Reshaping a minibinder against carbon monoxide dehydrogenase

The starting design was a 65-residue minibinder made of two helices and a strand, modelled against carbon monoxide dehydrogenase from Sulfodiicoccus acidiphilus, possibly just one domain of it. All structures and effects on binding here are a model's predictions, presumably reasonable, and none was measured.

Target sequence: MGVPNFPEKVASCFPGLNSINKEGDGYKISLRLGVGPIKGDFKATMKYSEVIEGKSVTINARGTGMSSNADLTARVELNDGTPLELKWAADVKVGGVLASVGSRMMEGVANKIVDELFQCLKGKLES

Starting binder: ESKEELIAAAGRAAAQAALRALRRNDGGGEARVEFSIPIPPDEDLEEIIEAIFLSTFVVLFLFSN

Backbone model:
């Protein structure tokens, strides 16, 4: 797996994404977030494994930032059909705790990030 | 639909799935994020997977403490 073909378009729309660079058999990802009460630099590494070409792949990633860390293991599967279906299943473990989305402030921040991403991508796609 | 629209849709689906996982979370340090999205045949999936991964990771990391 190589570097994405459109890092400038997607990167410019992800709040805080600085870079994705291939490193060894994986990727090194840098983010700088400044959304509401959350500010700081975050770093992650990711690797593909258990690749079954045309069918599935496993993704392993570890992120660190501020005083938190996270490990992600995800399975991507392609199921034949019309249309073809991509299934994503990820298990995430953090070094601390995950906040409940019962906090309206944090839920609002997450929804705003998603909305900004979609509006930005729509604008970029039209040119 | 265009490749760029598919990438955006994939990213949104991933972010919404992550928010659903957070709604089910009761203060633990583990979450499971699942969804599926239809894709056209013969698409290069690297950018789609990248969008899914980044959206998932960003949402969950924002809520980690």
């Amino acid at each position: 797996m190589g570097v994405p073909n459109f890092p400038e378009k997607v990167a410019s729309c992800f709040p805080g994404l600085n870079s994705i660079n291939k490193e060894g058999d994986g990727y090194k990802i840098s983010l700088r977030l400044g959304v509401g009460p959350i500010k700081g630099d975050f770093k992650a590494t990711m690797k593909y494994s258990e690749v079954i070409e045309g069918k599935s792949v496993t993704i392993n990633a570890r992120g660190t930032g501020m005083s938190s860390n996270a490990d992600l293991t995800a399975r991507v599967e392609l199921n034949d059909g019309t249309p073809l279906e991509l299934k994503w299943a990820a298990d995430v473990k953090v070094g601390g705790v995950l906040a409940s989305v019962g906090s309206r402030m944090m839920e609002g921040v997450a929804n705003k990030i998603v909305d900004e991403l979609f509006q930005c991508l729509k604008g970029k796609l039209e040119s | 639909e265009s490749k760029e629209e598919l990438i955006a849709a994939a990213g949104r689906a991933a972010a919404q799935a992550a928010l659903r996982a957070l709604r089910r979370n009761d203060g633990g340090g583990e979450a499971r994020v699942e969804f599926s999205i239809p894709i056209p045949p013969d698409e290069d999936l690297e950018e789609i997977i990248e969008a899914i991964f980044l959206s998932t990771f960003v949402v969950l990391f924002l809520f980690s403490n």

The binder's strand paired with the target's strand around Trp88 to Val92 through backbone hydrogen bonds. Its first helix lay along the target helix bearing Val114 and Phe118, while its second pushed Phe53, Phe57 and Phe61 against the greasy face of the target's sheet. Each variant was built on and compared with the best design so far, called the reference. Swaps always refer to the binder.

With E50D+F53Y, predicted binding was weaker. Asp50 reached target Phe6 and Pro7 and hydrogen-bonded to Tyr48, where the glutamate had only grazed the surface. Tyr53 kept most of the phenylalanine's partners but lost target Ile29. A hydroxyl may be costly among such nonpolar neighbours, though either swap could have been responsible.

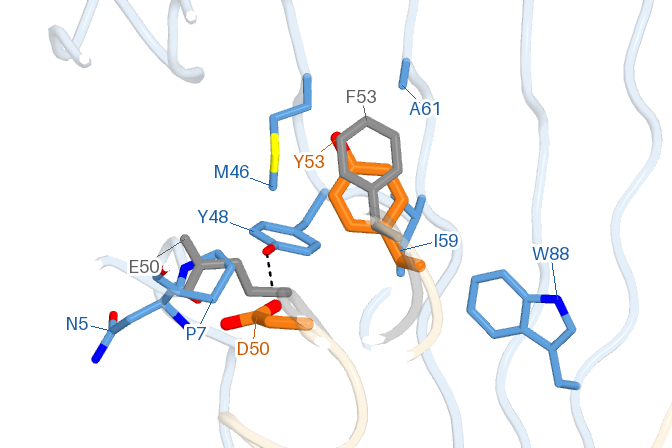
F53Y and E50D near target Pro7, Met46, Tyr48 and Trp88, with old side chains gray, new ones orange and target residues blue. Each close-up shows one of several predicted models, with close polar atoms joined by dashes; the text counts only contacts that most of the models share.

E4A+E50L strengthened predicted binding together with a third swap, N65Q, and this variant became the reference. Ala4 gave up a salt bridge to target Lys9 but nestled against Leu121 and Leu125. Leu50 settled on target Pro7, and Gln65 kept the backbone hydrogen bond to target Val97. Replacing two charges beside nonpolar surface plausibly helped.

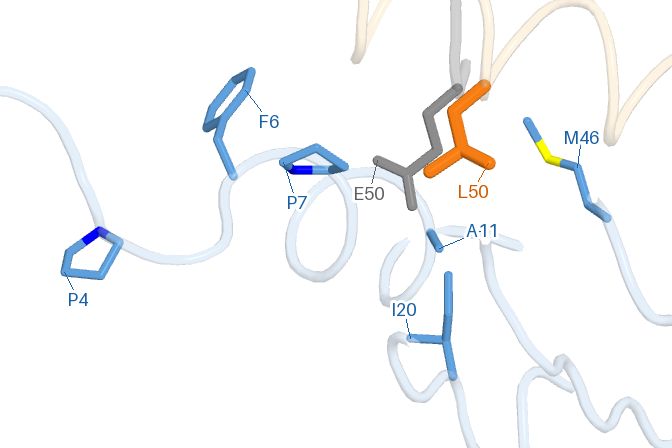
E50L among target Phe6, Pro7, Ile20 and Met46.

G29P+A51V+L62N gave stronger predicted binding again, and all three swaps were kept. Pro29 preserved the backbone bond to target Val94 and may have stiffened the loop leading into the strand. Val51 reached target Phe6 and Phe14, where alanine had made only faint contact. Asn62 traded packing against target Leu33 for a hydrogen bond to the backbone of Pro15. The binder also shifted on the target, making credit hard to assign.

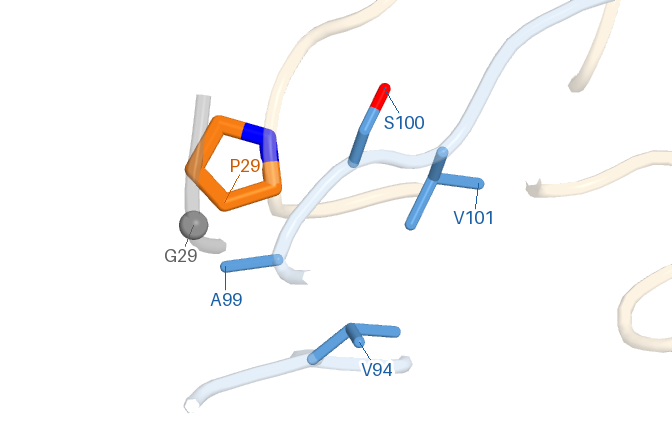
G29P beside target Val94, Ala99, Ser100 and Val101.

K3R+V59T made the next reference, with stronger computed binding. Neither position touched the target consistently, before or after. Binder Thr56 gained a hydrogen bond to target Trp88 and Glu5 met target Lys122, so the effect may have been indirect; contacts at the swapped sites did not explain it.

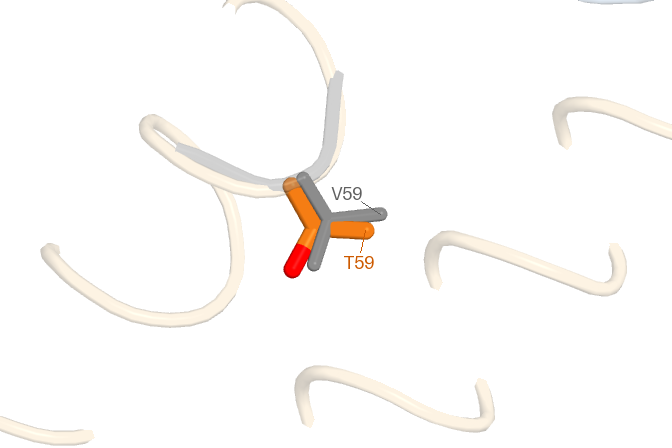
V59T, with no target residue close enough to be drawn.

Predicted binding weakened with P38Y+N62V. Tyr38 added target Glu85 to the proline's contact with Pro83. Val62 found target Ile38 but could not make the asparagine's hydrogen bond to Pro15, and the binder changed position. Losing that polar anchor, or the proline's restraint on the strand, may have outweighed the new packing.

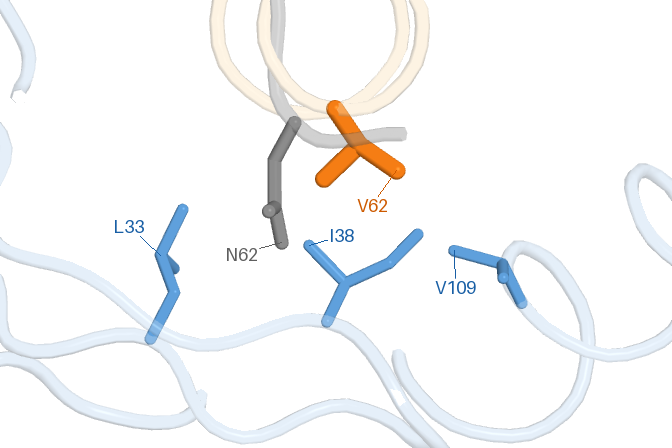
N62V near target Leu33, Ile38 and Val109, with the old binder laid onto the new pose.

F63Y+S64H left predicted binding about level, and the reference stood. Tyr63 stayed against target Met105 and exchanged Arg104 for Ile113, while His64 reached target Val35, where serine had done little. This end of the second helix seemed to accept larger side chains without profiting from them.

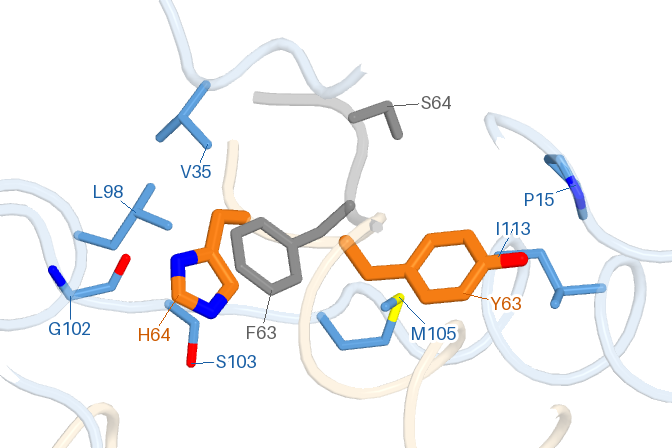
F63Y and S64H near target Val35, Met105 and Ile113.

For A8G+G11A+S36T, the prediction was weaker binding. Ala8 had fitted against target Phe118, Leu121 and Lys122, whereas glycine merely brushed Phe118. Ala11 only skimmed target Leu117, and Thr36 leaned on target Glu85. The missing methyl at position 8 was the likeliest cost, since glycine both removes packing and tends to loosen a helix.

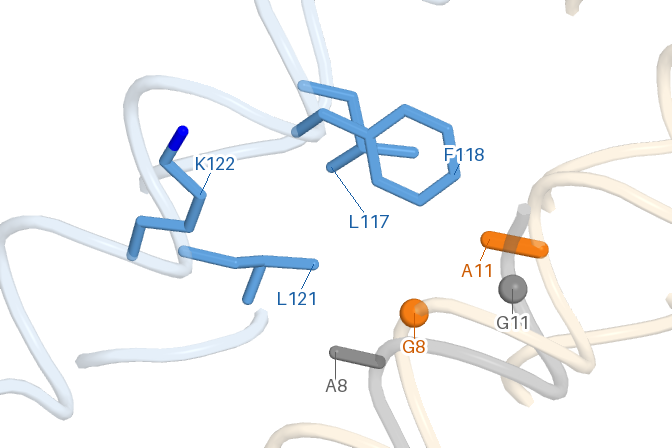
A8G and G11A facing target Leu117, Phe118, Leu121 and Lys122.

G11A+F61L produced stronger predicted binding and took over as the reference. This time Ala11 sat firmly against target Leu117. Leu61 left the phenylalanine's target partners, Ala70, Val92 and Val94, for Leu33 and Phe42, and binder Leu54 regained contact with target Leu17. A smaller side chain at 61 may have let the second helix seat better. G11A had now appeared in both a loss and a gain, so its own contribution stayed uncertain.

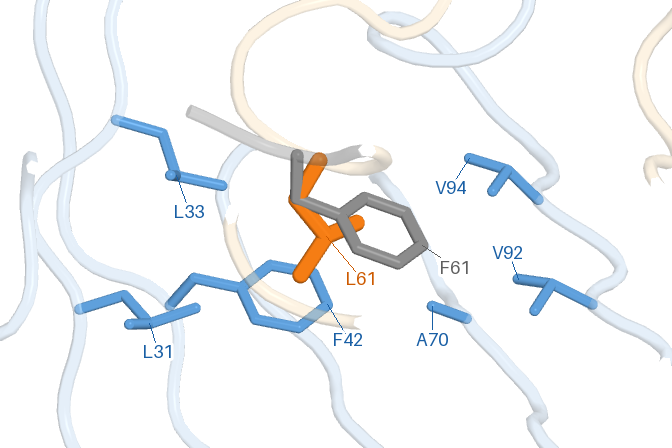
F61L among target Leu33, Phe42, Ala70, Val92 and Val94.

I7K+E47L+L60K lowered the predicted binding strength. Ile7 had rested on target Phe6 and Leu125, but lysine scarcely reached Leu125. Leu47 kept target Phe6 while losing Gly2 and the glutamate's hydrogen bond to the Val3 backbone. Lys60 lay against target Val92 and Val94, a poor setting for a charge. Each swap thus carried a plausible penalty.

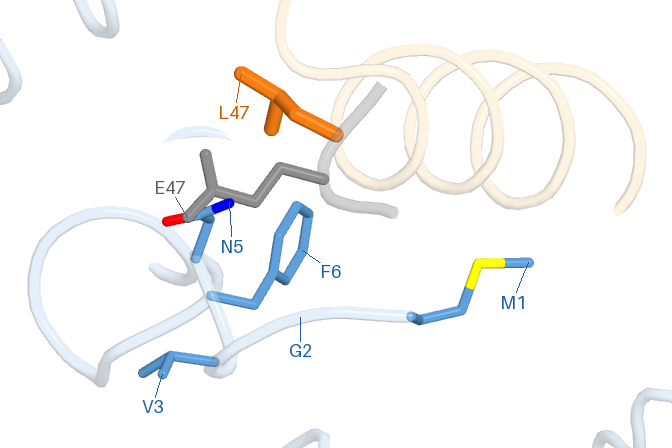
E47L beside the target's N-terminus, including Gly2, Val3 and Phe6.

F35M+L54N+L60V was predicted to bind far more weakly. Met35 kept the backbone pairing and packing with target Trp88, and Val60 still touched target Val92. The clearest change was at 54, where leucine had spanned target Phe14, Leu17 and Ile20. Asparagine held only Phe14 of these, and its new hydrogen bond to the Pro15 backbone probably could not pay for a polar group in that greasy patch.

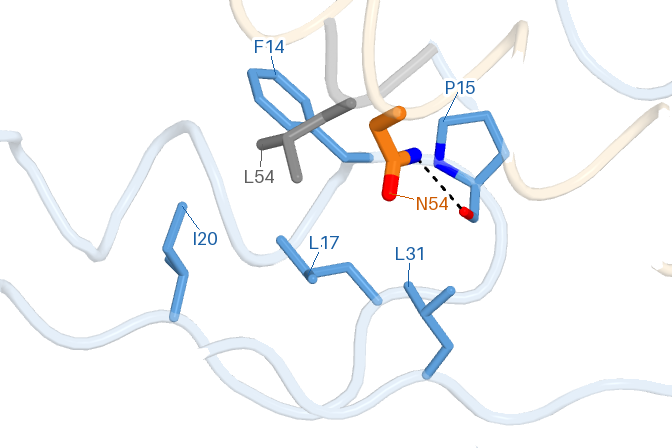
L54N near target Phe14, Pro15, Leu17 and Ile20.

Weaker binding was computed for A8D+R32S+L50F. Asp8 put a charge against target Phe118 and lost Lys122. Ser32 reduced the salt bridge with target Asp91 to a hydrogen bond. Phe50 kept target Pro7 but moved from Phe6 and Tyr27 to Val10 and Ile20. The whole binder shifted, perhaps to accommodate the ring or to relieve the aspartate.

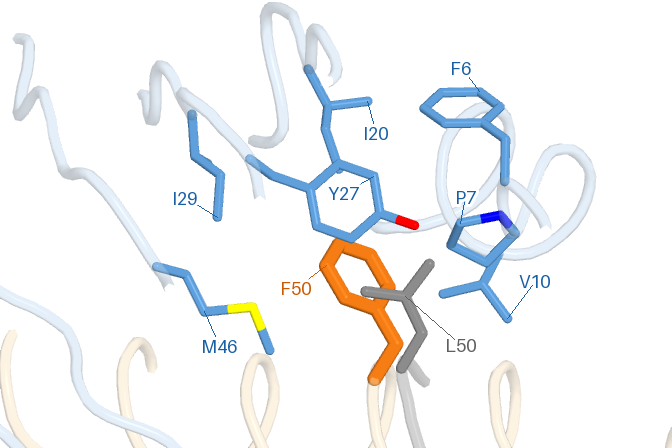
L50F among target Phe6, Pro7, Val10, Ile20 and Tyr27.

R3V+A4I+S64G brought a large drop in predicted binding. Position 3 still had no lasting partner, and Gly64 gave up only glancing contacts. Ile4 reached target Phe118 and Leu121, but binder Ile7 came away from target Phe6 and Leu125, and Ala8 from target Lys122. The bulkier side chain may have levered the first helix out of place, though the valine and glycine could also have destabilized the binder.

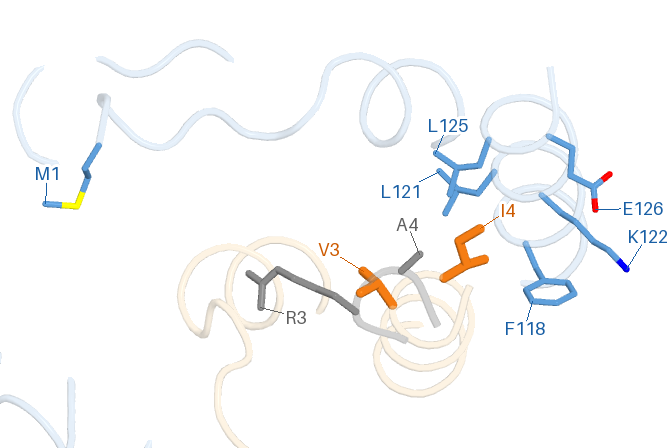
A4I and R3V near target Phe118, Leu121, Leu125 and Glu126.

I52M+Q65N made little difference to predicted binding and was not kept. Met52 added target Leu86 to the existing contact with Trp88, while binder Thr56 lost its hydrogen bond to that tryptophan. Asn65 held the same backbone bond to target Ser100, which needs no particular side chain, but let go of Ser103. Small gains and losses may have cancelled.

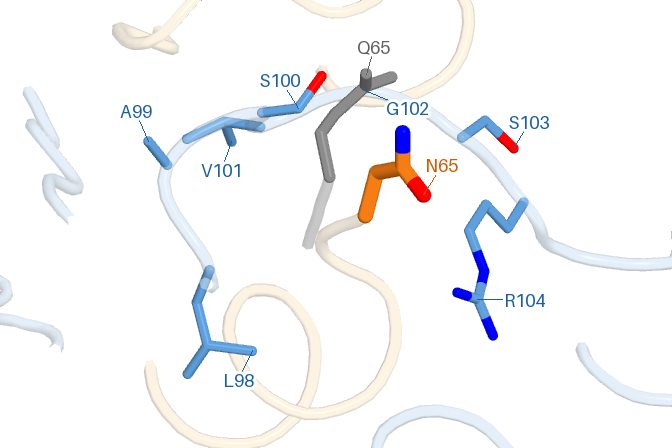
Q65N beside target Ser100, Val101, Gly102 and Ser103.

With F35D+I49M+F53W, modelled binding became much weaker. Asp35 preserved the strand pairing but set a carboxylate against target Trp88, where an aromatic ring had been. Met49 added target Val57 to Val76. Trp53 lost target Leu72, and the binder moved. A poorly solvated charge and an oversized ring were both credible causes.

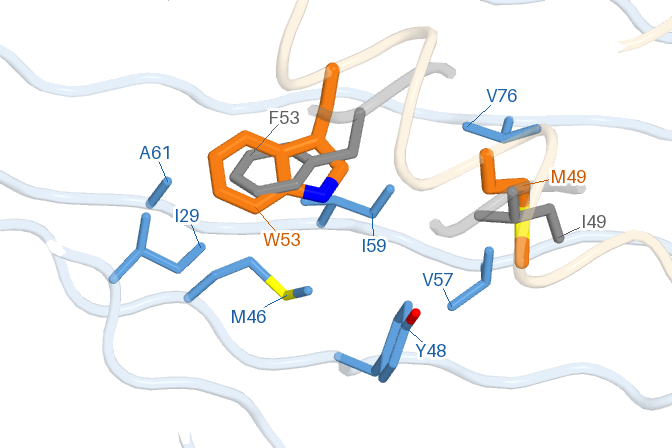
F53W and I49M near target Ile29, Met46, Val57, Ile59 and Val76.

R23Q+E30A came out essentially unchanged in predicted binding, leaving the reference in place. Gln23 lost the salt bridge to target Glu107, and Ala30 lost most of the contact with target Lys93. Neither interaction seemed to contribute much, as is common for charged groups that water can readily satisfy.

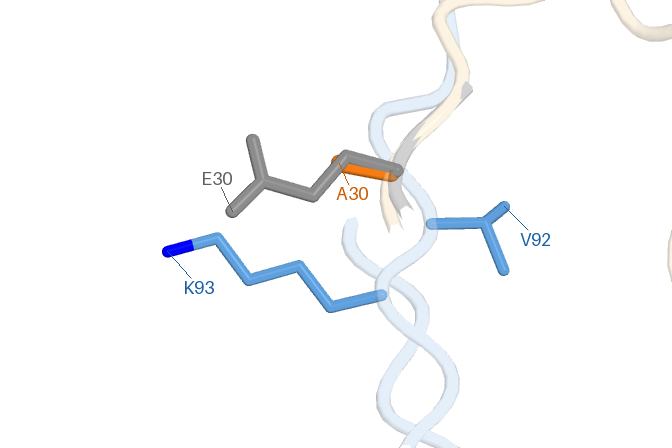
E30A next to target Val92 and Lys93.

Q16S+F57R sharply weakened predicted binding. Ser16 was too short to keep the contact with target Val114. Phe57 had filled the space between target Leu31, Ala44 and Leu72, whereas arginine made only loose contacts around Phe42, Ala70 and Leu72. Trading that packing for a charge with no acidic partner was probably the main cost.

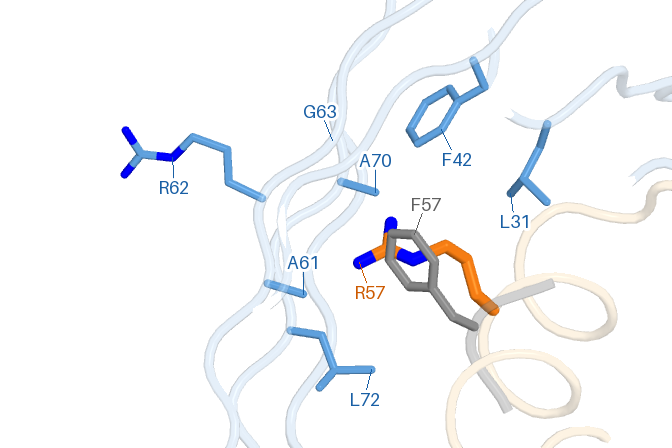
F57R among target Leu31, Phe42, Ala70 and Leu72.

A31L+L50V also gave far weaker predicted binding. Leu31 kept the backbone bond to target Val92 but gained no packing for its bulk. Val50 retained target Pro7 and Tyr27 but lost Phe6, and the binder shifted. Crowding at 31 might have caused this, as might a shorter side chain at 50 that is less suited to a helix.

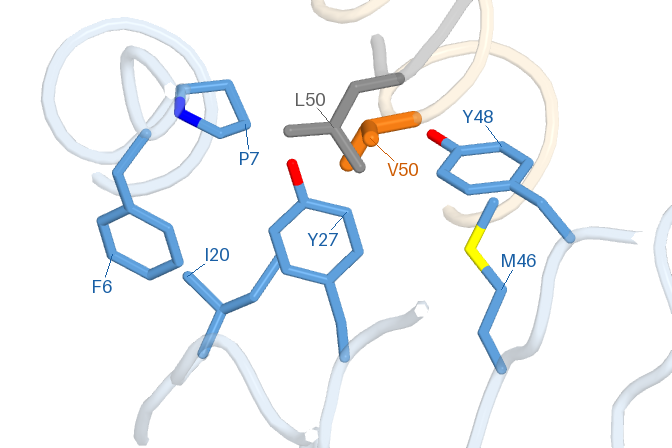
L50V near target Phe6, Pro7 and Tyr27.

For A8M+E34F+E47A, predicted binding fell steeply. Met8 kept target Phe118 and exchanged Lys122 for Val114, while binder Ala11 and Arg12 lost their contacts with target Leu117 and Phe118, suggesting that the helices had been wedged apart. Phe34 touched only target Ala89, as the glutamate had. Ala47 lost target Gly2 and the hydrogen bond to Val3, echoing the earlier leucine swap.

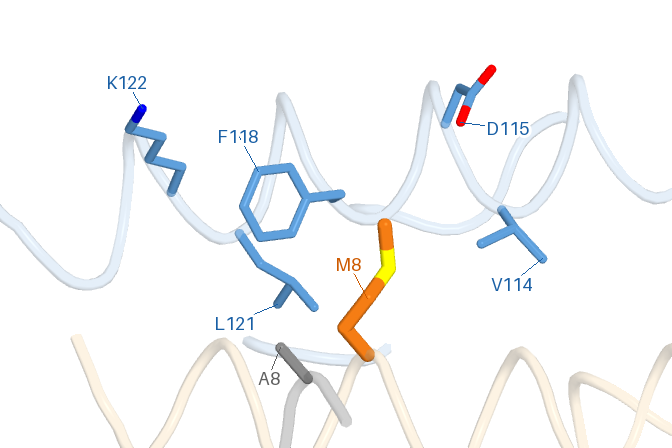
A8M facing target Val114, Phe118, Leu121 and Lys122.

The best design overall was therefore the G11A+F61L variant, predicted to bind far more strongly than the start and with a confidently modelled interface. It carried K3R+E4A+G11A+G29P+E50L+A51V+V59T+F61L+L62N+N65Q.

Final binder: ESRAELIAAAARAAAQAALRALRRNDGGPEARVEFSIPIPPDEDLEEIILVIFLSTFVTLLNFSQ

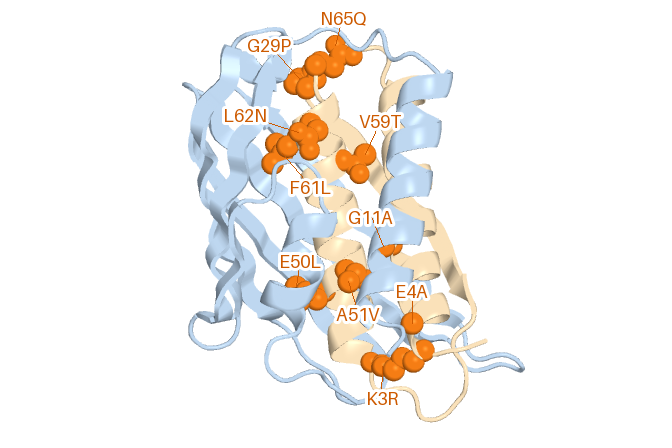
The final complex, with the target pale blue, the binder pale orange and the side chains that differ from the start as orange spheres.

Swaps always came in groups, so the preferences at single positions are inferences. The predictions favor a binder whose strand pairs with the target's backbone from Leu84 to Val94, with a small Ala31, Phe35 against target Trp88 and Arg32 beside target Asp91. They favor a largely nonpolar second helix: Phe53 and Phe57 against the target's sheet, Leu50, Val51 and Leu54 over the target patch of Phe6, Pro7, Phe14 and Leu17, and Leu61 against target Leu33 and Phe42. Polar side chains seem most useful where they meet an available hydrogen-bonding partner, as Glu47 and Asn62 did with the target backbone at Val3 and Pro15, and Thr56 with target Trp88.

On the first helix, the predictions favor alanine at 4, 8 and 11, close against the target helix from Leu117 to Leu125, with a nonpolar Ile7 alongside. They argue against extra bulk at 4 or 8, glycine at 8, larger rings at 50 or 53, and charged or polar groups at 7, 35, 54 or 57. Binder positions 23, 30, 52 and 63 to 65 appeared more forgiving of the swaps tried.